# Nanobody mutations at the surface of Msm_0894

A glutamate on an exposed strand, followed directly by two isoleucines, placed charge beside hydrophobic surface on the target, UPF0146 protein Msm_0894 from Methanobrevibacter (possibly one domain of it). The binder was a nanobody of 112 residues. All structures and outcomes came from computed models of the complex, not from measurements.

Target sequence: MWDDFAEFILTQATENPTRIVEIAVGKFDGVYQYLKRNENIEIIKTDILPNDDEVIKDDITNPNLELYENADIIYSIRPPSELQPHIERLSRKVDGTFIIKPLCNEDLNISSHKVKLKNYKKASFYIL

Starting nanobody: EVQLVESGGGLVQAGGSLRLSCVASGITVSKAILAWYRQPPGNERDWVATILRDLIIYADSVKGRFTVSRDNAKNTLYLQMNSLEPEDTATYYCWDNRNSIWGQGTLVTVSS

Co-folded model of the target and the binder:
Amino acid sequence: MWDDFAEFILTQATENPTRIVEIAVGKFDGVYQYLKRNENIEIIKTDILPNDDEVIKDDITNPNLELYENADIIYSIRPPSELQPHIERLSRKVDGTFIIKPLCNEDLNISSHKVKLKNYKKASFYIL
Amino acid sequence: EVQLVESGGGLVQAGGSLRLSCVASGITVSKAILAWYRQPPGNERDWVATILRDLIIYADSVKGRFTVSRDNAKNTLYLQMNSLEPEDTATYYCWDNRNSIWGQGTLVTVSS
Repeated sequence: MWDDFAEFILTQATENPTRIVEIAVGKFDGVYQYLKRNENIEIIKTDILPNDDEVIKDDITNPNLELYENADIIYSIRPPSELQPHIERLSRKVDGTFIIKPLCNEDLNISSHKVKLKNYKKASFYIL
Repeated sequence: EVQLVESGGGLVQAGGSLRLSCVASGITVSKAILAWYRQPPGNERDWVATILRDLIIYADSVKGRFTVSRDNAKNTLYLQMNSLEPEDTATYYCWDNRNSIWGQGTLVTVSS
């Protein structure tokens, strides 16, 4: 499942280099590490309460837009429901492709008319 | 082996300026994803700035006062710090994203 999700992100990584941001970072970093192995990928992580020194502190409800404005792909794994509308708001301000992989059985707290459910092998996620 | 060595720290009066250096070996600075972090005494490390090839992103607290640059011939990353304030007092670290390598740090003390 997680390898499939990361592989899908790689299929979207068409720029040279491709700039990626992971937002709302939890303890799981398997996707980040998979992507980071690719020399064509420039990837950073942001969170309001970093649990790791390499995560850049940023509050997505009042974001530092420079972190995201030049990203080609922005993704979030299991973002808290209360942050999801703010991720959607950010997606209207910057040009990158936004991908959300929610918790199982969680209703997405985002307007659905622009959100597309995507399945890739064993992974299911939303593209905004 | 990747190594990062910071230097240029010291004591400076408020309103002053200081330039930090991070000399790299085992990586090419022009191709690396590098960052400056700082750790104030008794606190956690805070992000200062990141350089992604030609893109430089700053923390809001330092924007307009700090400037990142590099000298590819010397394989060195710089942090120019202007209009320094006592709250800028910290140990400053250079960090290489791809290898997850930290330098040993250089202490900056800003006196009032």

Numbering runs sequentially along each chain and follows no antibody convention. The glutamate, target Glu42, initially met the binder's CDR1 and CDR2 loops, while CDR3 reached the helix bearing target Tyr32 and Lys36. Each round mutated the parent sequence, the best binder up to that point, and was compared with it.

## Round 1: p.Ile33His and p.Ile57Val

Binder Ile33 in CDR1 rested against target Glu42, and binder Ile57 in CDR2 against target Glu66 and Leu67. The pair was predicted to destabilize the complex greatly and was discarded. Val57 kept both partners, but His33 only grazed target Ile43 and Ile44, and binder Tyr37 and Leu55 lost contacts. A polar ring may have fitted poorly there, though neither mutation was tested alone.

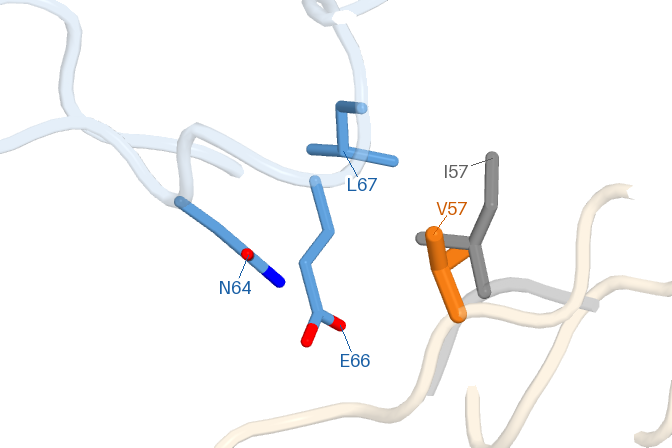
The p.Ile57Val mutation near target Asn64, Glu66 and Leu67, with the old side chain gray, the new one orange and target residues blue. In every panel, a dashed line is a polar contact in that particular model; the description keeps to bonds found in a majority of the models.

## Round 2: p.Ile57Phe and p.Arg98Lys

Binder Ile57 lay on target Glu66 and Leu67, while Arg98 in CDR3 hydrogen-bonded to the backbone of target Lys36, Glu39 and Ile41. A large destabilization was predicted, and the parent sequence stayed. The binder could not be placed reliably, so crowding by the phenyl ring remained a conjecture.

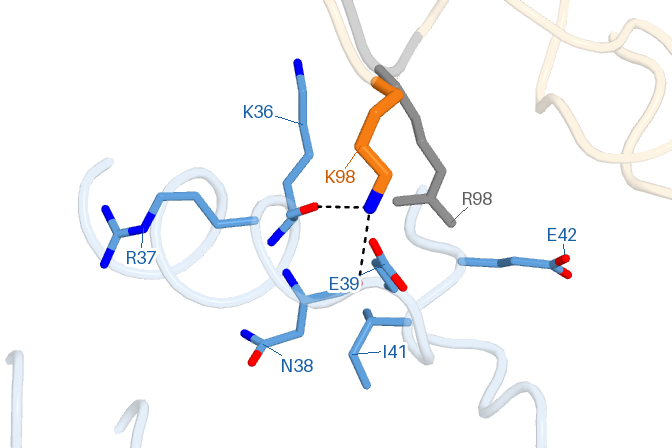
The p.Arg98Lys mutation near target Lys36, Glu39 and Ile41.

## Round 3: p.Ile57Phe and p.Asn97Phe

The same substitution of Ile57 accompanied one of CDR3 Asn97, which hydrogen-bonded to target Tyr32 and, through its backbone, to Lys36. This variant was predicted to destabilize the complex severely and was dropped. Its position on the target was uncertain, but phenylalanine could not have supplied the amide's hydrogen bond.

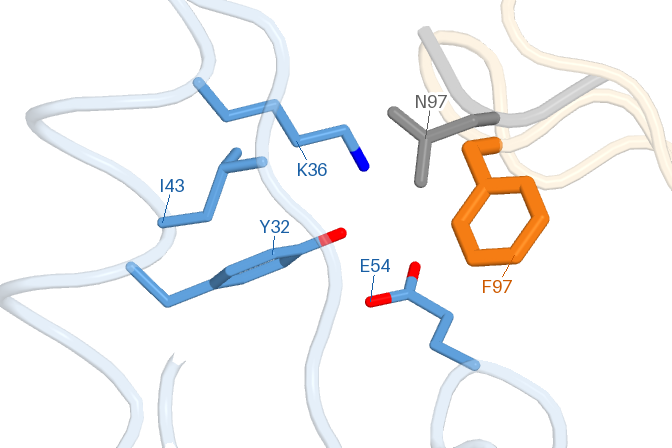
The p.Asn97Phe mutation near target Tyr32, Lys36 and Ile43.

## Round 4: p.Ile57Asn and p.Asn97His

Polar replacements were made for binder Ile57, on target Glu66 and Leu67, and Asn97, bonded to target Tyr32 and Lys36. The prediction was a far less stable complex, so neither was kept. No dependable binding geometry emerged to show which mutation was responsible.

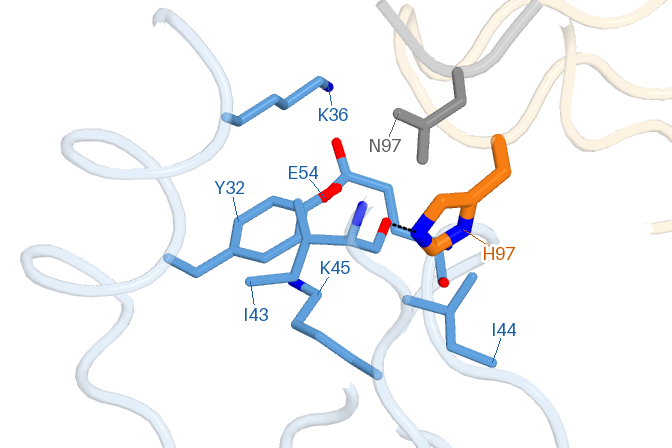
The p.Asn97His mutation near target Tyr32, Lys36 and Ile43.

## Round 5: p.Thr50Val and p.Tyr58Trp

In CDR2, Thr50 brushed target Ile56, and the backbone of Tyr58 hydrogen-bonded to target Asn64. Together the mutations were predicted to stabilize the complex, and both entered the parent sequence. Val50 packed against target Ile56, and Trp58 kept the backbone bond. Binder Trp47, Leu52 and Ser100 gained contacts with target Lys57, Arg19 and Glu54, respectively. Exchanging a hydroxyl for a methyl plausibly suited the hydrophobic neighbor, although Trp58 may also have contributed.

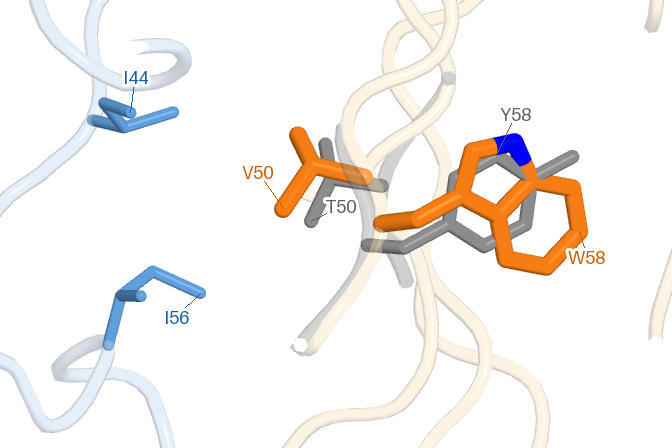
The p.Tyr58Trp and p.Thr50Val mutations, with target Ile44 and Ile56.

## Round 6: p.Ile57Asn

Binder Ile57, against target Glu66 and Leu67, was now replaced alone. This was predicted to destabilize the complex strongly, and isoleucine was retained. Asn57 still touched both residues, but binder Tyr37 and Arg45 lost their bonds to target Asp53, and Leu52 left target Arg19. An amide was probably a poor partner for leucine, and this mutation may have sufficed to explain round 4.

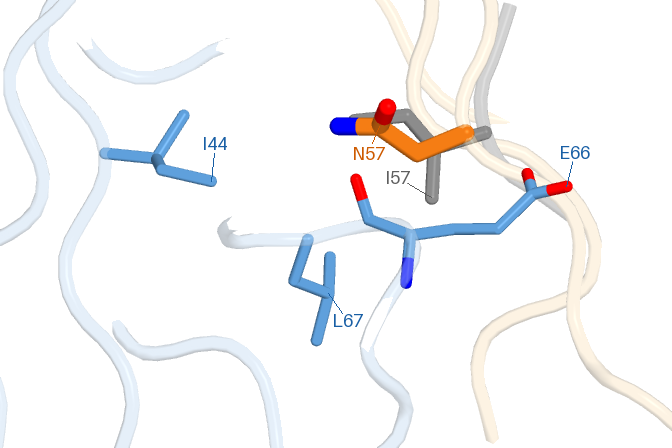
The p.Ile57Asn mutation near target Ile44, Glu66 and Leu67.

## Round 7: p.Ile33Tyr and p.Leu55Asp

Binder Ile33 contacted target Glu42, and Leu55 in CDR2 lay against target Arg19 and Asn70. Predicted to destabilize the complex, the pair was rejected. Tyr33 packed on target Ile44 instead, Asp55 formed a salt bridge with Arg19, and binder Val50 lost its packing on target Ile56. The new charge pair apparently did not repay the altered packing.

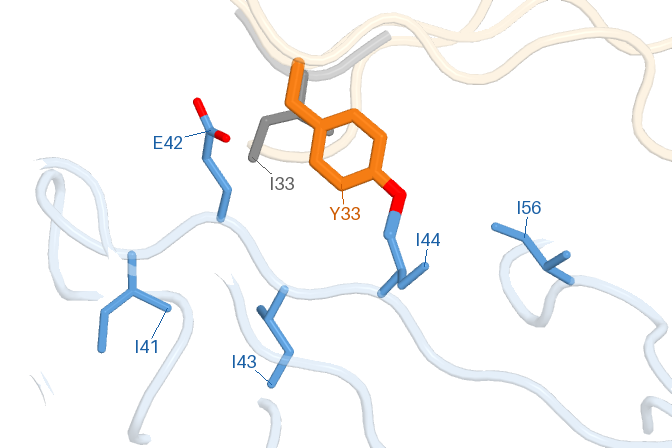
The p.Ile33Tyr mutation near target Glu42, Ile44 and Ile56.

## Round 8: p.Ile33Leu and p.Arg98Lys

Binder Ile33 touched target Glu42, while Arg98 in this parent bonded to the backbone of target Lys36, Asn38 and Ile41. The models predicted stabilization, and both mutations were carried forward. Leu33 reached Ile44 as well as Glu42, and Lys98 kept the bonds to Lys36 and Asn38. Leucine's different branching may have improved the fit, though the two effects were not separated. Lysine's acceptance here cast suspicion on Phe57 in round 2.

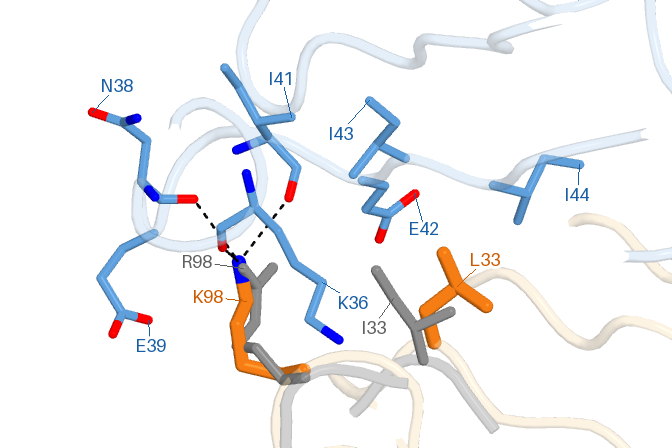
The p.Arg98Lys and p.Ile33Leu mutations near target Lys36, Asn38, Glu42 and Ile44.

## Round 9: p.Val50Leu and p.Arg53Thr

Binder Val50 packed against target Ile56, and Arg53 in CDR2 formed a salt bridge with target Glu42. Predicted stability was essentially unchanged, and the parent sequence stood. Thr53 hydrogen-bonded to Glu42 through both side chain and backbone. Leu50 added a contact with target Ile44 while binder Leu33 lost one, so gains and losses may have cancelled.

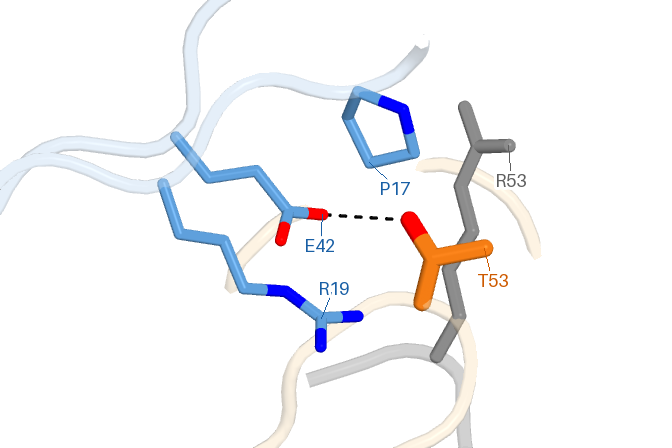
The p.Arg53Thr mutation near target Pro17, Arg19 and Glu42.

## Round 10: p.Leu52Met

Binder Leu52 in CDR2 rested on target Arg19 and Glu42. This single mutation was predicted to stabilize the complex and was adopted. Met52 kept both contacts, extended to target Ile44 and hydrogen-bonded to Arg19 through its backbone. Its longer, flexible, nonpolar side chain probably spanned the strand surface better.

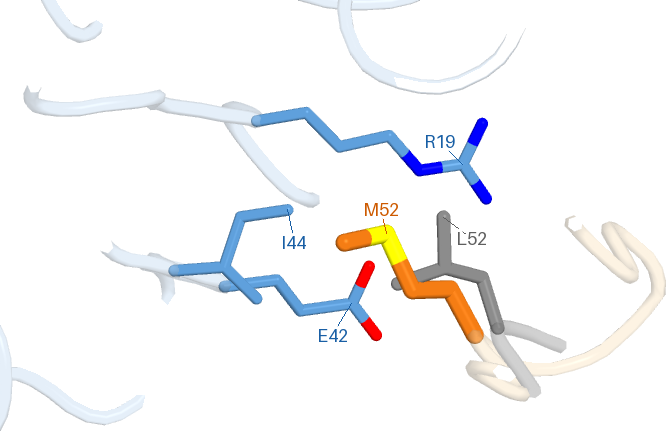
The p.Leu52Met mutation near target Arg19, Glu42 and Ile44.

## Round 11: p.Leu33Phe and p.Lys98Arg

Binder Leu33 covered target Glu42 and Ile44, whereas Lys98 now only skimmed target Lys36 through Glu39. The combination was predicted to destabilize the complex and was set aside. Arg98 restored backbone hydrogen bonds and Phe33 added target Ile43, but binder Met52 lost Ile44. The ring may have displaced methionine, at a cost the added contacts did not offset.

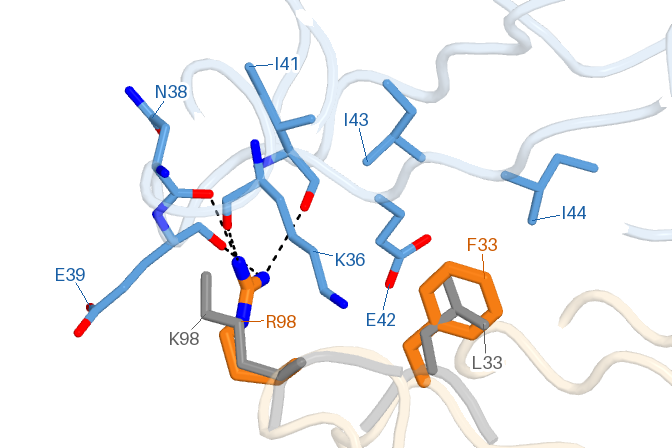
The p.Lys98Arg and p.Leu33Phe mutations near target Lys36, Glu39, Glu42 and Ile44.

## Round 12: p.Ile56His

The binder's own Ile56, in CDR2, made only marginal contact with target Glu66. Histidine was predicted to leave stability about the same and was not retained. It found no consistent partner, suggesting a peripheral position. Binder Arg53 gained contacts with target Pro17, Glu39 and Glu42, perhaps balancing those that Met52 lost.

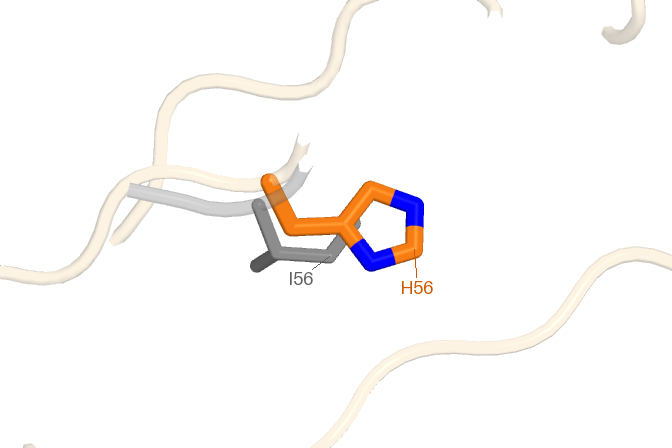
The p.Ile56His mutation, with no target residue close enough to be drawn.

## Round 13: p.Met52Gln and p.Ser100Arg

Binder Met52 spanned target Arg19, Glu42 and Ile44, and Ser100 in CDR3 hydrogen-bonded to target Lys36 and Glu54. A sharp destabilization was predicted, and the parent sequence was kept. Gln52 retained only the backbone bond to Arg19, suggesting that length without hydrophobicity was insufficient. Arg100 formed salt bridges with target Asp52 and Glu54, but binder Tyr37, Arg45 and Asn97 lost bonds.

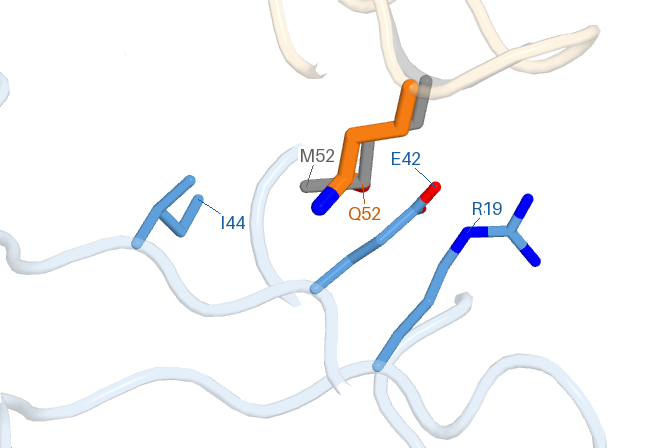
The p.Met52Gln mutation near target Arg19, Glu42 and Ile44.

## Round 14: p.Leu33Ala and p.Ser100Arg

Binder Leu33 lay on target Glu42 and Ile44, and Ser100 linked target Lys36 and Glu54. The pair was predicted to destabilize the complex and went no further. Ala33, presumably too short, made no lasting contact. Arg100 again paired with target Asp52 and Glu54, and binder Tyr37 and Arg45 again lost bonds there, suggesting that arginine competed with the framework for this acidic loop.

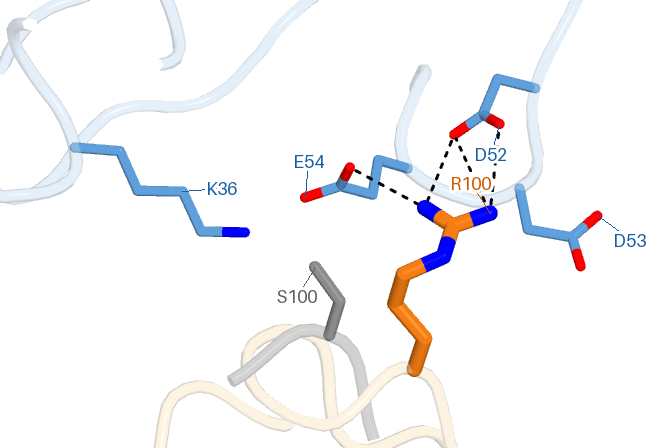
The p.Ser100Arg mutation near target Lys36, Asp52, Asp53 and Glu54.

## Round 15: p.Leu55Asp and p.Asn97Lys

Binder Leu55 contacted target Arg19 and Asn70, while Asn97 bonded to target Tyr32, Lys36 and the Ile43 backbone. The complex was predicted to be heavily destabilized, and both mutations were discarded. The modelled arrangement was too uncertain to interpret. Like the other replacements for Asn97, lysine may have lacked the geometry its compact amide provided.

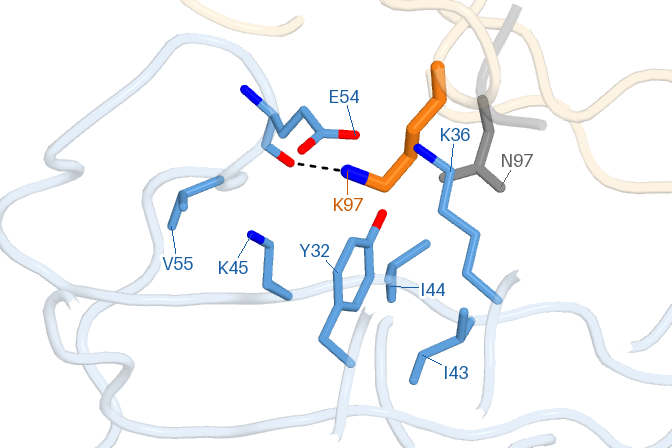
The p.Asn97Lys mutation near target Tyr32, Lys36 and Ile43.

## Round 16: p.Leu33Met and p.Val50Met

Binder Leu33 packed against target Glu42 and Ile44, while Val50 now lightly touched target Ile44 and Ile56. These mutations were predicted to destabilize the complex greatly and were rejected. Met33 held only Glu42, and Met50 packed on target Ile56. Binder Met52 lost Ile44 and its bond to Arg19, and Trp47 lost its bond to target Lys57. Three neighboring methionines may have crowded one another.

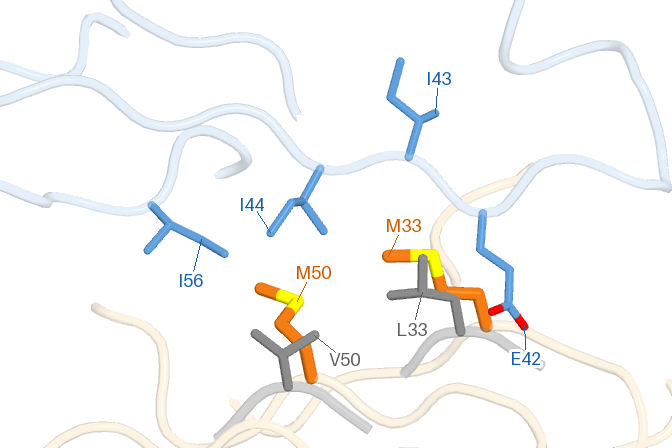
The p.Leu33Met and p.Val50Met mutations near target Glu42, Ile44 and Ile56.

## The resulting nanobody

The best design came from round 10 and carried p.Ile33Leu, p.Thr50Val, p.Leu52Met, p.Tyr58Trp and p.Arg98Lys. Its confidently modelled complex was predicted to be far more stable than the starting one.

Final nanobody: EVQLVESGGGLVQAGGSLRLSCVASGITVSKALLAWYRQPPGNERDWVAVIMRDLIIWADSVKGRFTVSRDNAKNTLYLQMNSLEPEDTATYYCWDNKNSIWGQGTLVTVSS

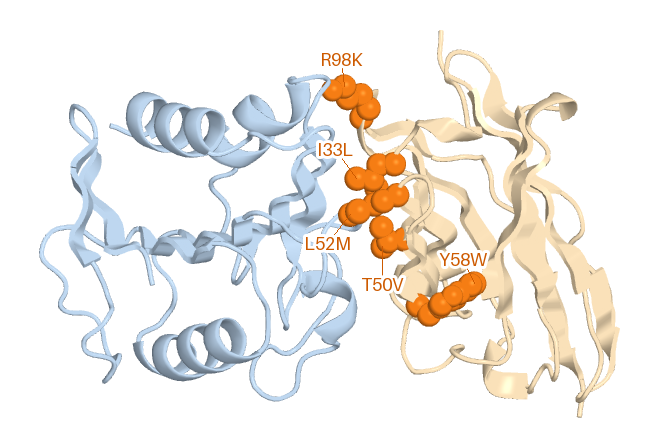
The whole final complex, with the target pale blue, the binder pale orange and side chains that differ from the start as orange spheres.

## What the predictions favored

The predictions favored medium-sized nonpolar binder side chains over the target's strands: leucine at 33 against Glu42 and Ile44, and methionine at 52 across Arg19, Glu42 and Ile44. They also favored binder Val50 near target Ile56, introduced together with Trp58, and binder Ile57 against target Glu66 and Leu67. Only the effects at 52 and 57 were established by single mutations.

Around this core, the preferred models kept binder Leu55 on target Arg19, Asn97 bonded to target Tyr32, and Ser100 between target Lys36 and Glu54. In the framework, Tyr37 and Arg45 held the target's acidic Asp53–Glu54 loop, and Trp47 covered target Ile56 and Leu67. Binder positions 53, 56 and 98 appeared more tolerant.

The predictions argued most directly against asparagine at binder position 57. Paired mutations also counseled against rings, alanine or methionine at 33, methionine at 50, glutamine at 52, and replacing Asn97. New salt bridges from binder Asp55 or Arg100 appeared only in variants predicted to be less stable, so the models favored preserving the packing and existing hydrogen bonds over adding charge.